User: The target is a Pseudomonadota nucleotidyltransferase substrate binding protein of the HI0074 family: MTDHNPLATALWEAGRHLATLESALQDWHAAPPANLLELETDPETLRILDQLLFRFSKLQDALGSRLVPATLAALSEPFEDWPMIDRLNRLEKLGFIDVDNWLGWREIRNRLAHEYPEQPETRFAAIESAIAAAADLAAAYRAWRAKLKPSPCSDKSSDE

The starting design is a 64-residue minibinder: MTEKEKEKLKLAIEVARKEYEEGLKEFPNAFTPEELEKEIAEDAEYYFKAYFINGWEEELRSKL

Modelled complex:
């Protein structure tokens, strides 16, 4: 093991959740249910959905709790006393995230925990929205990770 | 493994278990019992290495 690197550790944790989330997304899209009845009567599809939503939640938590502060620290930002919204606004200015998308993912996470719609059509649409949000979060993390890795031309950067 | 390391591993396991059991309340079909224990063990190993060995114990305790 090398020396401690909070950014590398945060990226590793998020990467673990990304890999499992993308696997669940692939399984879901291989045979997506057409409606709530199909979903609720197929135990394997329910398992896939619950794993997907669990991993969506875990990835979002890992980004907020660890990657946000680790990114700001790696960029020498004086973030330690900032409320979360200021951290997010700064990361948006630096090109890592879209704050409106982030807040939207948080709203969807909260609905999954507390506010599930009672009407079947509305409930299935909320599930479909959560699947789309999970894919968007995965893409956003990949873009974030890519911005943290320097250009592959680093072996030619003598004075630049 | 020393007694201090065993105590840190127990904390890592406790945090991982709490997170997964809370998630299962919302997503009860996500894991079989065997899958659940495997996932908890993998996260606990991560927490032990990333937070305790690397000095992030206070952050890990905040998850409790």
């Amino acid at each position: 093991m090398t020396d401690h690197n909070p950014l590398a550790t945060a990226l590793w944790e998020a990467g673990r959740h990304l890999a499992t989330l993308e696997s669940a997304l692939q399984d879901w899209h291989a045979a997506p249910p057409a409606n709530l009845l199909e979903l609720e009567t197929d135990p394997e599809t329910l398992r896939i959905l619950d794993q997907l939503l669990f991993r969506f939640s875990k990835l979002q938590d890992a980004l907020g709790s660890r990657l946000v502060p680790a990114t700001l620290a790696a960029l020498s930002e004086p973030f330690e006393d900032w409320p979360m919204i200021d951290r997010l606004n700064r990361l948006e200015k630096l090109g890592f995230i879209d704050v409106d998308n982030w807040l939207g993912w948080r709203e969807i996470r909260n609905r999954l925990a507390h506010e599930y719609p009672e009407q079947p059509e509305t409930r299935f649409a909320a599930i479909e929205s959560a699947i789309a949000a999970a894919a968007d979060l995965a893409a956003a993390y990949r873009a974030w990770r890519a911005k943290l890795k320097p250009s592959p031309c680093s072996d030619k950067s003598s004075d630049e | 493994m020393t007694e201090k390391e065993k105590e840190k591993l127990k904390l890592a396991i406790e945090v991982a278990r709490k997170e997964y059991e809370e998630g299962l309340k919302e997503f009860p079909n996500a894991f079989t019992p065997e899958e659940l224990e495997k996932e908890i063990a993998e996260d606990a190993e991560y927490y032990f290495k990333a937070y305790f060995i690397n000095g992030w114990e206070e952050e890990l305790r905040s998850k409790l």

Where do they meet?

Reply: On a mostly helical target surface, where W12, L53 and F54 lie among charged residues such as E13, R16, D50, R55, K58 and R66. All structures and binding outcomes here are computational estimates, and none has been measured.

User: The first step is E35S/Y51H, in the binder's second helix. E35 grazes target R47 and Q51, while Y51 has no steady partner. True or false: this is predicted to favor binding over the starting design.

Reply: False; predicted binding is about the same. Neither new residue makes steady contact, and binder W56 leaves target R66. Both positions seem peripheral here. The starting design remains the best design so far, and each step builds on it until another beats it.

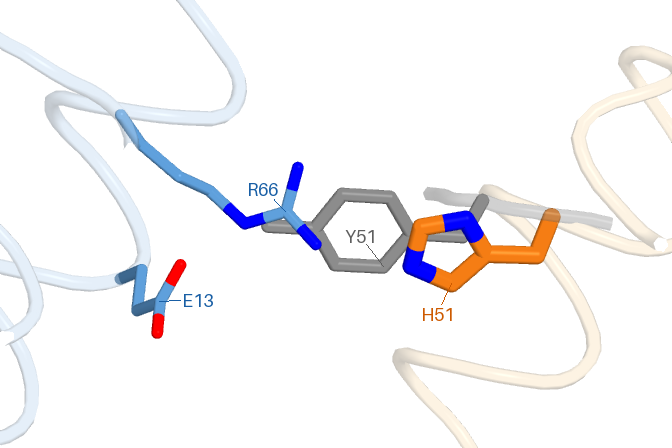
Y51H near target E13 and R66, with the old side chain gray, the new one orange and target residues blue. These views use one predicted model apiece and draw its polar contacts as dashes; the discussion ignores those that don't recur across predictions.

User: In Y20M/F27Q, first-helix Y20 rests on target F54 and hydrogen-bonds to R55, and loop residue F27 lies against target D50, L53 and F54. Is predicted binding up, down or flat?

Reply: Down. M20 keeps F54 but loses the hydrogen bond, and Q27 keeps only L53 and F54. The pose shifts, and despite new contacts elsewhere, binder N29 loses target D50. Removing both rings may loosen the fit around F54.

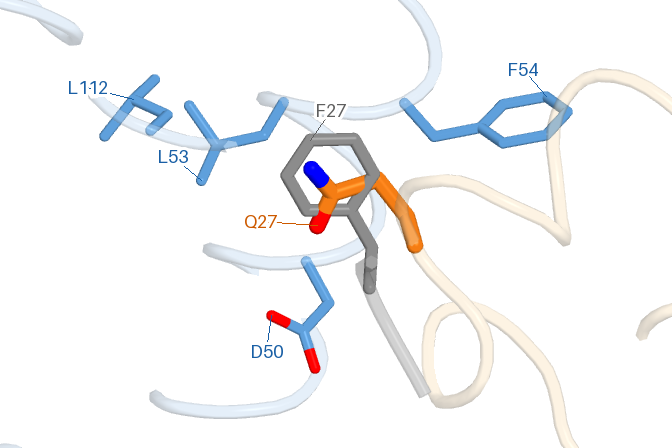
F27Q with target D50, L53, F54 and L112.

User: How does A30V/Y46F fare in the predictions? Loop residue A30 nestles against target D50 and Q51, with a backbone hydrogen bond to Q51. Second-helix Y46 covers target T9, W12 and E13, hydrogen-bonding to E13.

Reply: Far worse, with no reliable placement on the target. Branched valine may crowd the loop, and phenylalanine lacks the hydroxyl, but their effects cannot be separated.

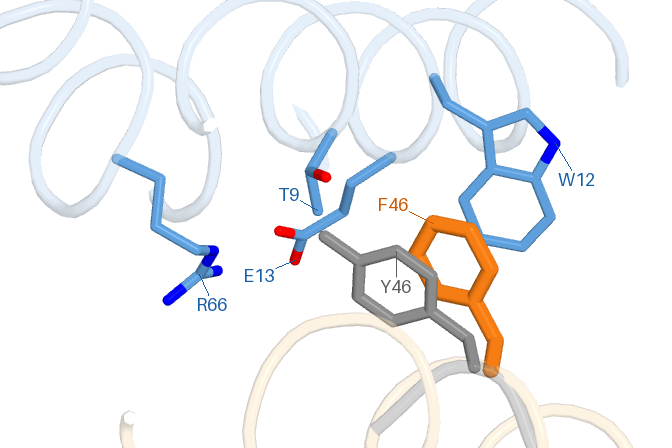
Y46F laid onto the earlier pose, with target T9, W12, E13 and R66.

User: A30R/Y46L/N54L changes those two positions and second-helix N54, which brushes target H4. Is it true that binding is expected to improve?

Reply: No; it is predicted to be far weaker, and the pose is uncertain. Arginine may be too large for alanine's place, though the leucines could also contribute.

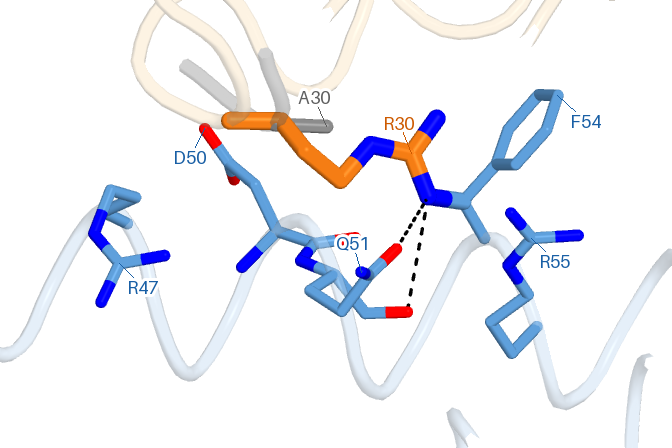
A30R with target R47, D50, Q51, F54 and R55.

User: G23Y/A30S changes first-helix G23, which just reaches target F54, and A30 beside target D50 and Q51. Up, down or flat?

Reply: Sharply down in the prediction, with no dependable pose. Tyrosine's rigid ring may not fit beside F54, or polar serine may suit the loop poorly.

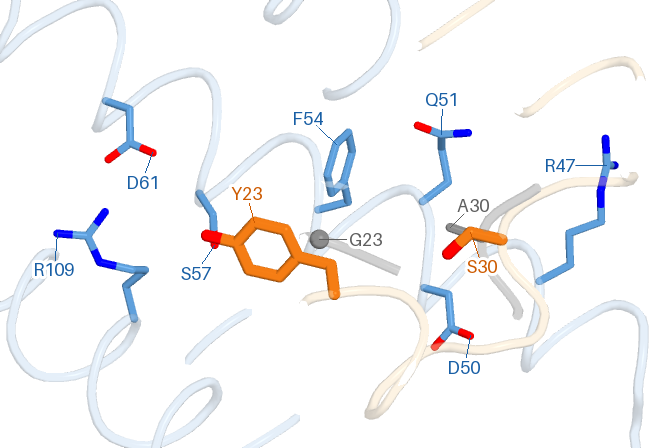
G23Y and A30S with target D50, Q51, F54 and S57.

User: How does G23V/Y46F/Y51Q compare? It replaces the glycine near target F54, the tyrosine on target W12 and the unpartnered Y51.

Reply: It is predicted to fare worse, and its placement is unclear. Valine tends to sit poorly in helices, but no contacts are available to identify the cause.

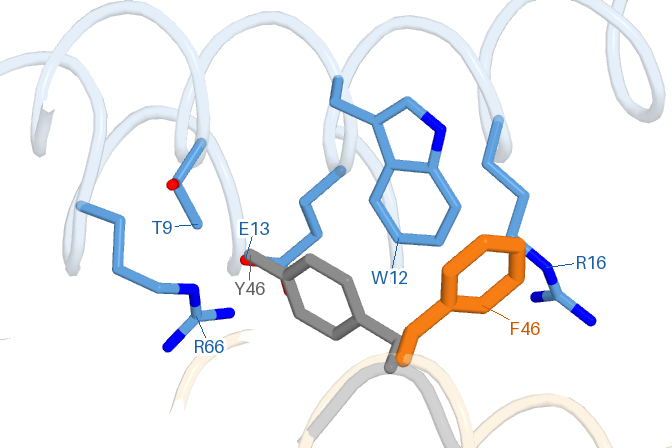
Y46F laid onto the earlier pose, with target W12, E13 and R16.

User: Y20M/F27N/Y46F changes two rings touching target F54 and the one over target W12. True or false: the prediction favors it.

Reply: False; it strongly disfavors it and yields no trustworthy pose. Small, polar asparagine probably covers target L53 and F54 poorly, and both tyrosine hydrogen bonds are forfeited too.

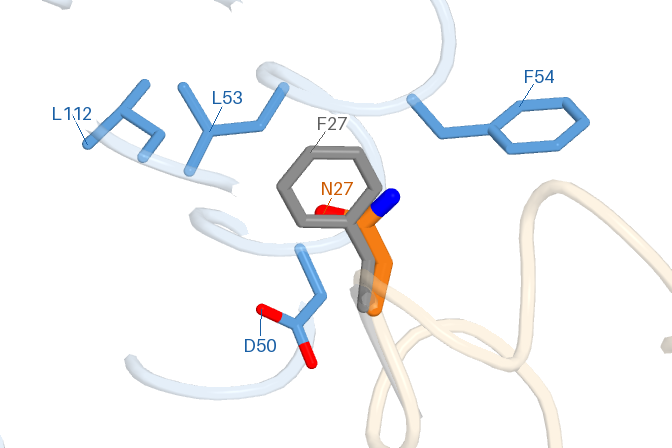
F27N with target D50, L53, F54 and L112.

User: In E19K/A30R/E39S, first-helix E19 forms a salt bridge with target K58, A30 sits against target D50 and Q51, and second-helix E39 bridges target R16 and R55. Which way does predicted binding go?

Reply: Far down, with no settled pose. Exchanging acids for added positive charge probably clashes with this basic surface.

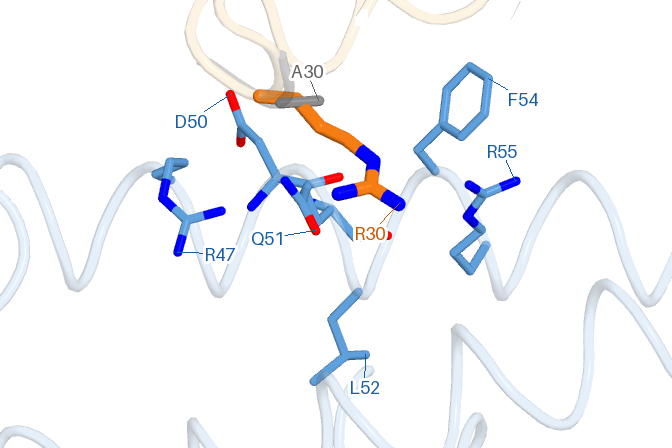
A30R laid onto the earlier pose, with target D50, Q51, F54 and R55.

User: And how does F31K/E39A fare? Loop residue F31 leans on target F54 and R55, and E39 pairs with target R16 and R55.

Reply: Far worse by prediction, and the binder cannot be placed reliably. Lysine may repel R55 just as alanine removes a counterbalancing charge.

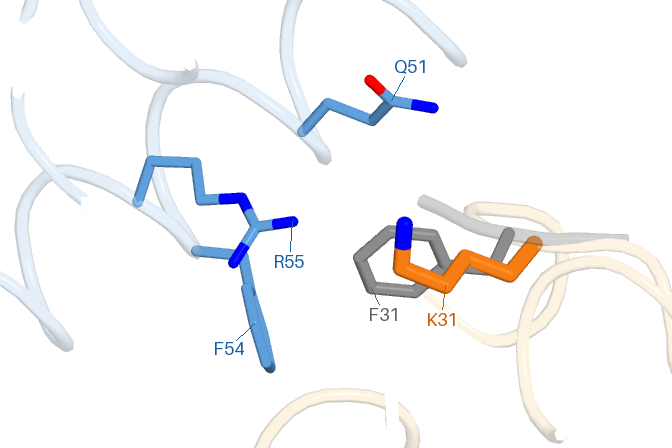
F31K laid onto the earlier pose, with target Q51, F54 and R55.

User: E26I/F27E changes first-helix E26, which bridges target R109 and touches A113, and F27, on target D50, L53 and F54. True or false: predicted binding benefits.

Reply: False; it suffers greatly, and the pose is unresolved. E27 would put an acid beside D50 and two hydrophobic residues, while I26 cannot form a salt bridge. Either could matter.

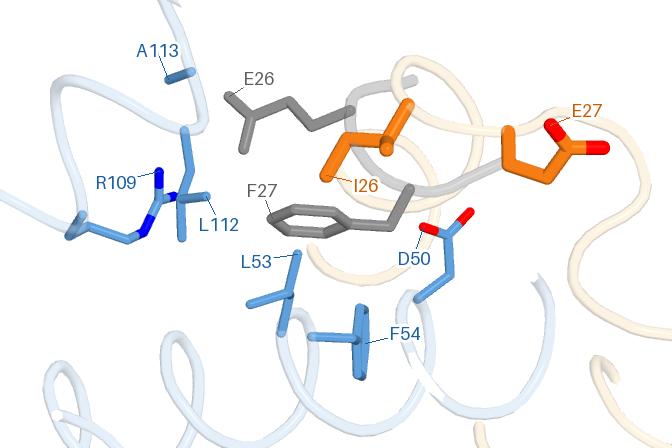
E26I and F27E laid onto the earlier pose, with target D50, F54, R109 and A113.

User: E19S/G23F/F27R replaces the partner of target K58, the glycine near target F54 and the ring against target L53 and F54. Up, down or flat?

Reply: Steeply down, as modelled, with no credible pose. Lost charge pairing, a bulky ring at 23 and a charge on the hydrophobic patch are all plausible causes.

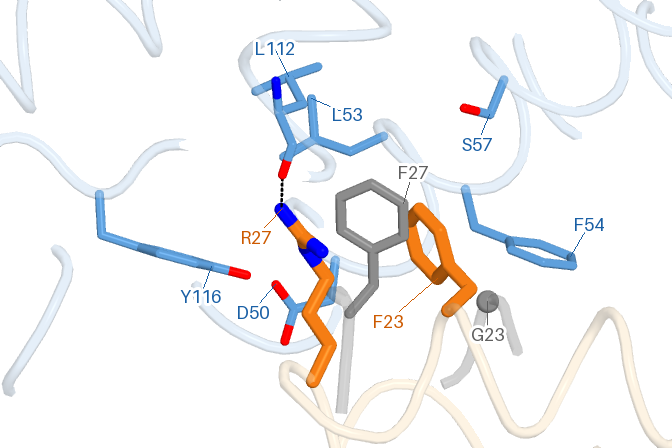
G23F and F27R with target D50, L53, F54 and S57.

User: How about E39R/D43W? Both second-helix acids pair with target R16, and E39 also with R55.

Reply: It is expected to fare worse, with an uncertain placement. The target's arginines would lose two partners and face another arginine, which is probably unfavorable.

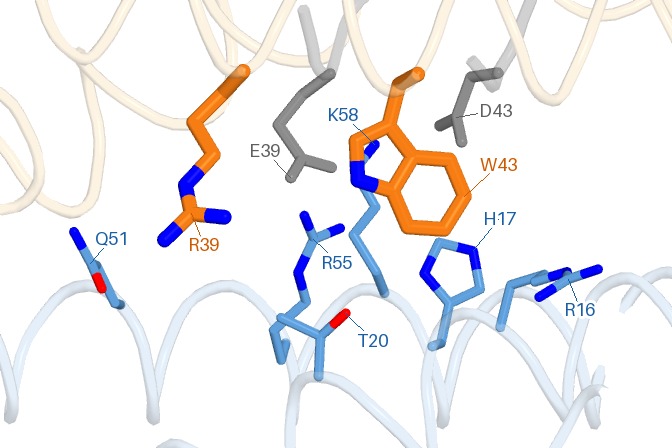
E39R and D43W with target R16, H17, R55 and K58.

User: In Y20A/P28N/E59Q, Y20 contacts target F54 and R55, loop residue P28 skims target D50, and third-helix E59 skims target S65 and R66. True or false: this should favor binding.

Reply: False; predicted binding is far poorer, with no clear pose. Alanine may leave F54 exposed, and losing proline may relax the loop.

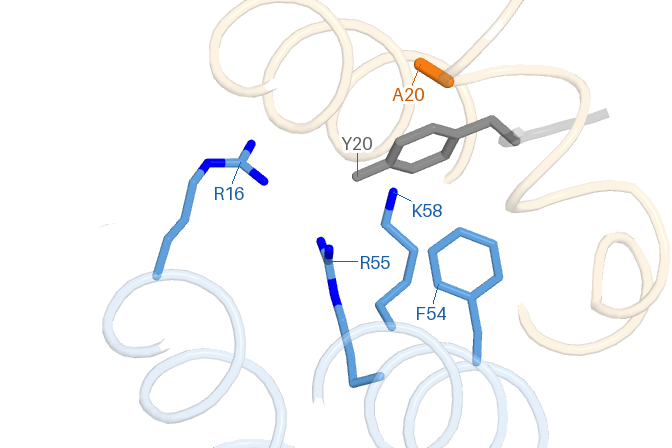
Y20A laid onto the earlier pose, with target R16, F54, R55 and K58.

User: G23L/E39D/I53E changes the glycine near target F54, the acid bridging target R16 and R55, and second-helix I53, which has no steady partner. Is the prediction up, down or flat?

Reply: Far up. L23 reaches target F54, S57 and K58, D39 keeps both salt bridges, and E53 has no steady contact. Binder L24 and A30 also settle onto F54, although Y20 loses its hydrogen bond and A30 its packing against target Q51. Leucine probably fills a gap that suits rigid rings or valine less well, but no mutation is isolated. All three carry forward in the best design so far.

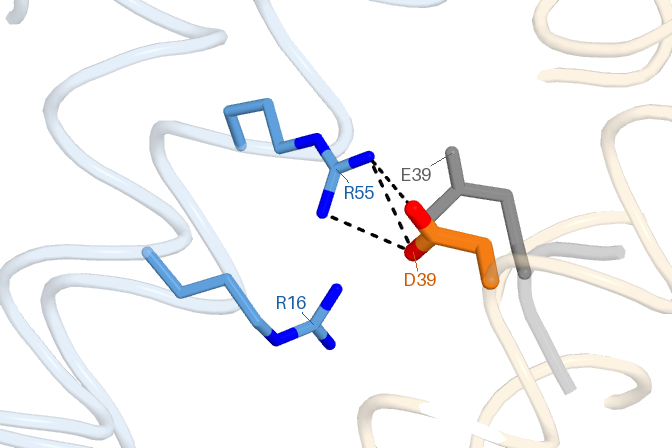
E39D with target R16 and R55.

User: From there, how does L23G/Y46F/F48Y fare? L23 contacts target F54, S57 and K58, Y46 now lies against target T9, W12, E13 and R66, and second-helix F48 has no steady partner.

Reply: Worse, by prediction. G23 scarcely reaches F54, and binder L24 loses it. F46 keeps its partners except R66, while Y48 has none. Reopening the gap beside F54 is a likely cause, though not the only candidate.

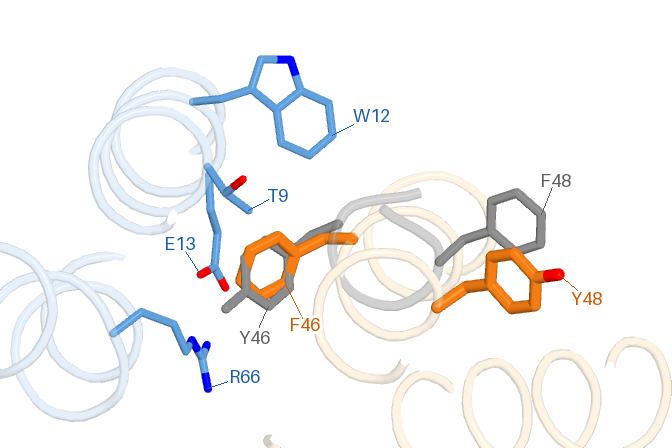
Y46F and F48Y with target T9, W12, E13 and R66.

User: L23A/D43N/E53K changes that same leucine, the unpartnered E53, and D43. That aspartate now bridges target R16 and K58, hydrogen-bonds to H17 and lies near the like-charged E13. True or false: predicted binding improves on the best design so far.

Reply: False; it is predicted to be far worse. A23 touches only target F54, N43 keeps just a hydrogen bond to R16, and K53 meets target H4. Lost packing and salt bridges probably outweigh the contacts gained elsewhere, so the G23L/E39D/I53E design stays.

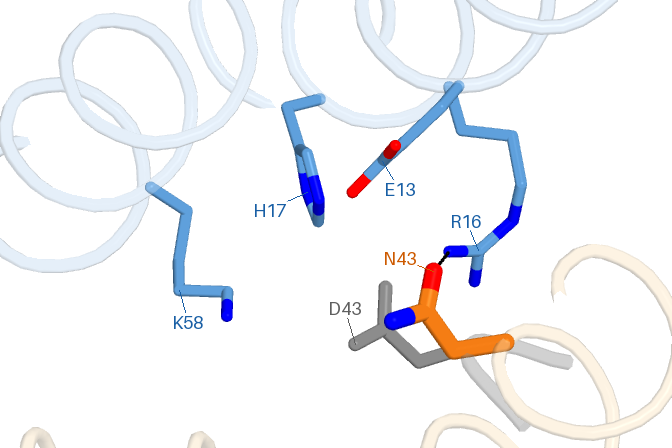
D43N with target E13, R16, H17 and K58.

User: In Y46T/L60F, Y46 covers target T9, W12, E13 and R66, and third-helix L60 has no steady partner. Up, down or flat?

Reply: Up, in the prediction, so both are kept. T46 retains W12 and E13, and F60 makes no steady contact. Binder Y47 and Y51 now lean on R66, and E53 gains a backbone hydrogen bond to target H4. The smaller threonine may let the helix settle closer, but F60 could also act through the binder's fold.

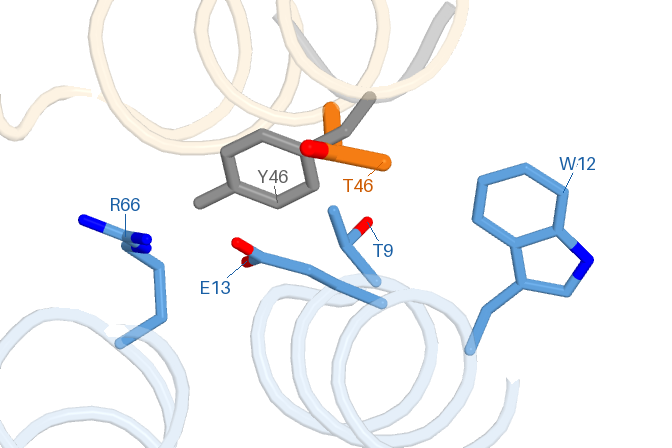
Y46T with target T9, W12, E13 and R66.

User: Which design is best overall, and what does this target want?

Reply: The best carries G23L/E39D/Y46T/I53E/L60F and is predicted to bind far better than the start, with a confidently modelled interface: MTEKEKEKLKLAIEVARKEYEELLKEFPNAFTPEELEKDIAEDAETYFKAYFENGWEEEFRSKL

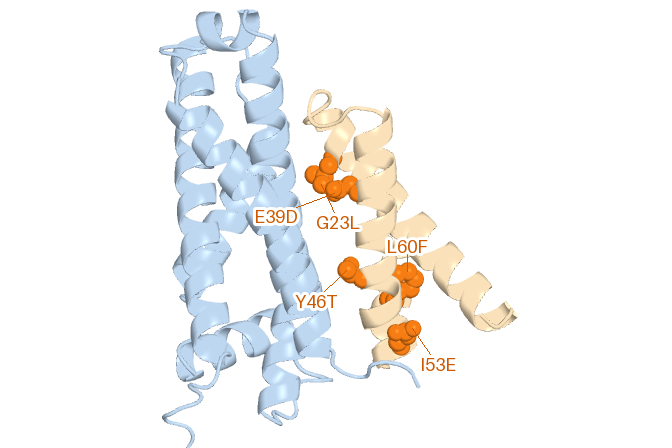
The final complex, with the target pale blue, the binder pale orange and changed side chains as orange spheres.

The predictions favor a hydrophobic collar around target F54: aromatic binder residues at 20, 27 and 31, leucines at 23 and 24, and a small alanine at 30, with binder N29 hydrogen-bonding to target D50. They also favor acids at binder positions 19, 39, 42 and 43, facing target R16, R55 and K58. Binder position 46 accepts threonine against target W12 and E13, alongside binder Y47 and Y51 on target R66 and binder W56 on target P6, P69 and A70.

The predictions argue against polar or charged replacements at binder positions 27 and 31, larger residues at 30, rings or very small residues at 23, and neutralizing or reversing the acids. Because every step combines mutations, these preferences are inferences rather than isolated effects.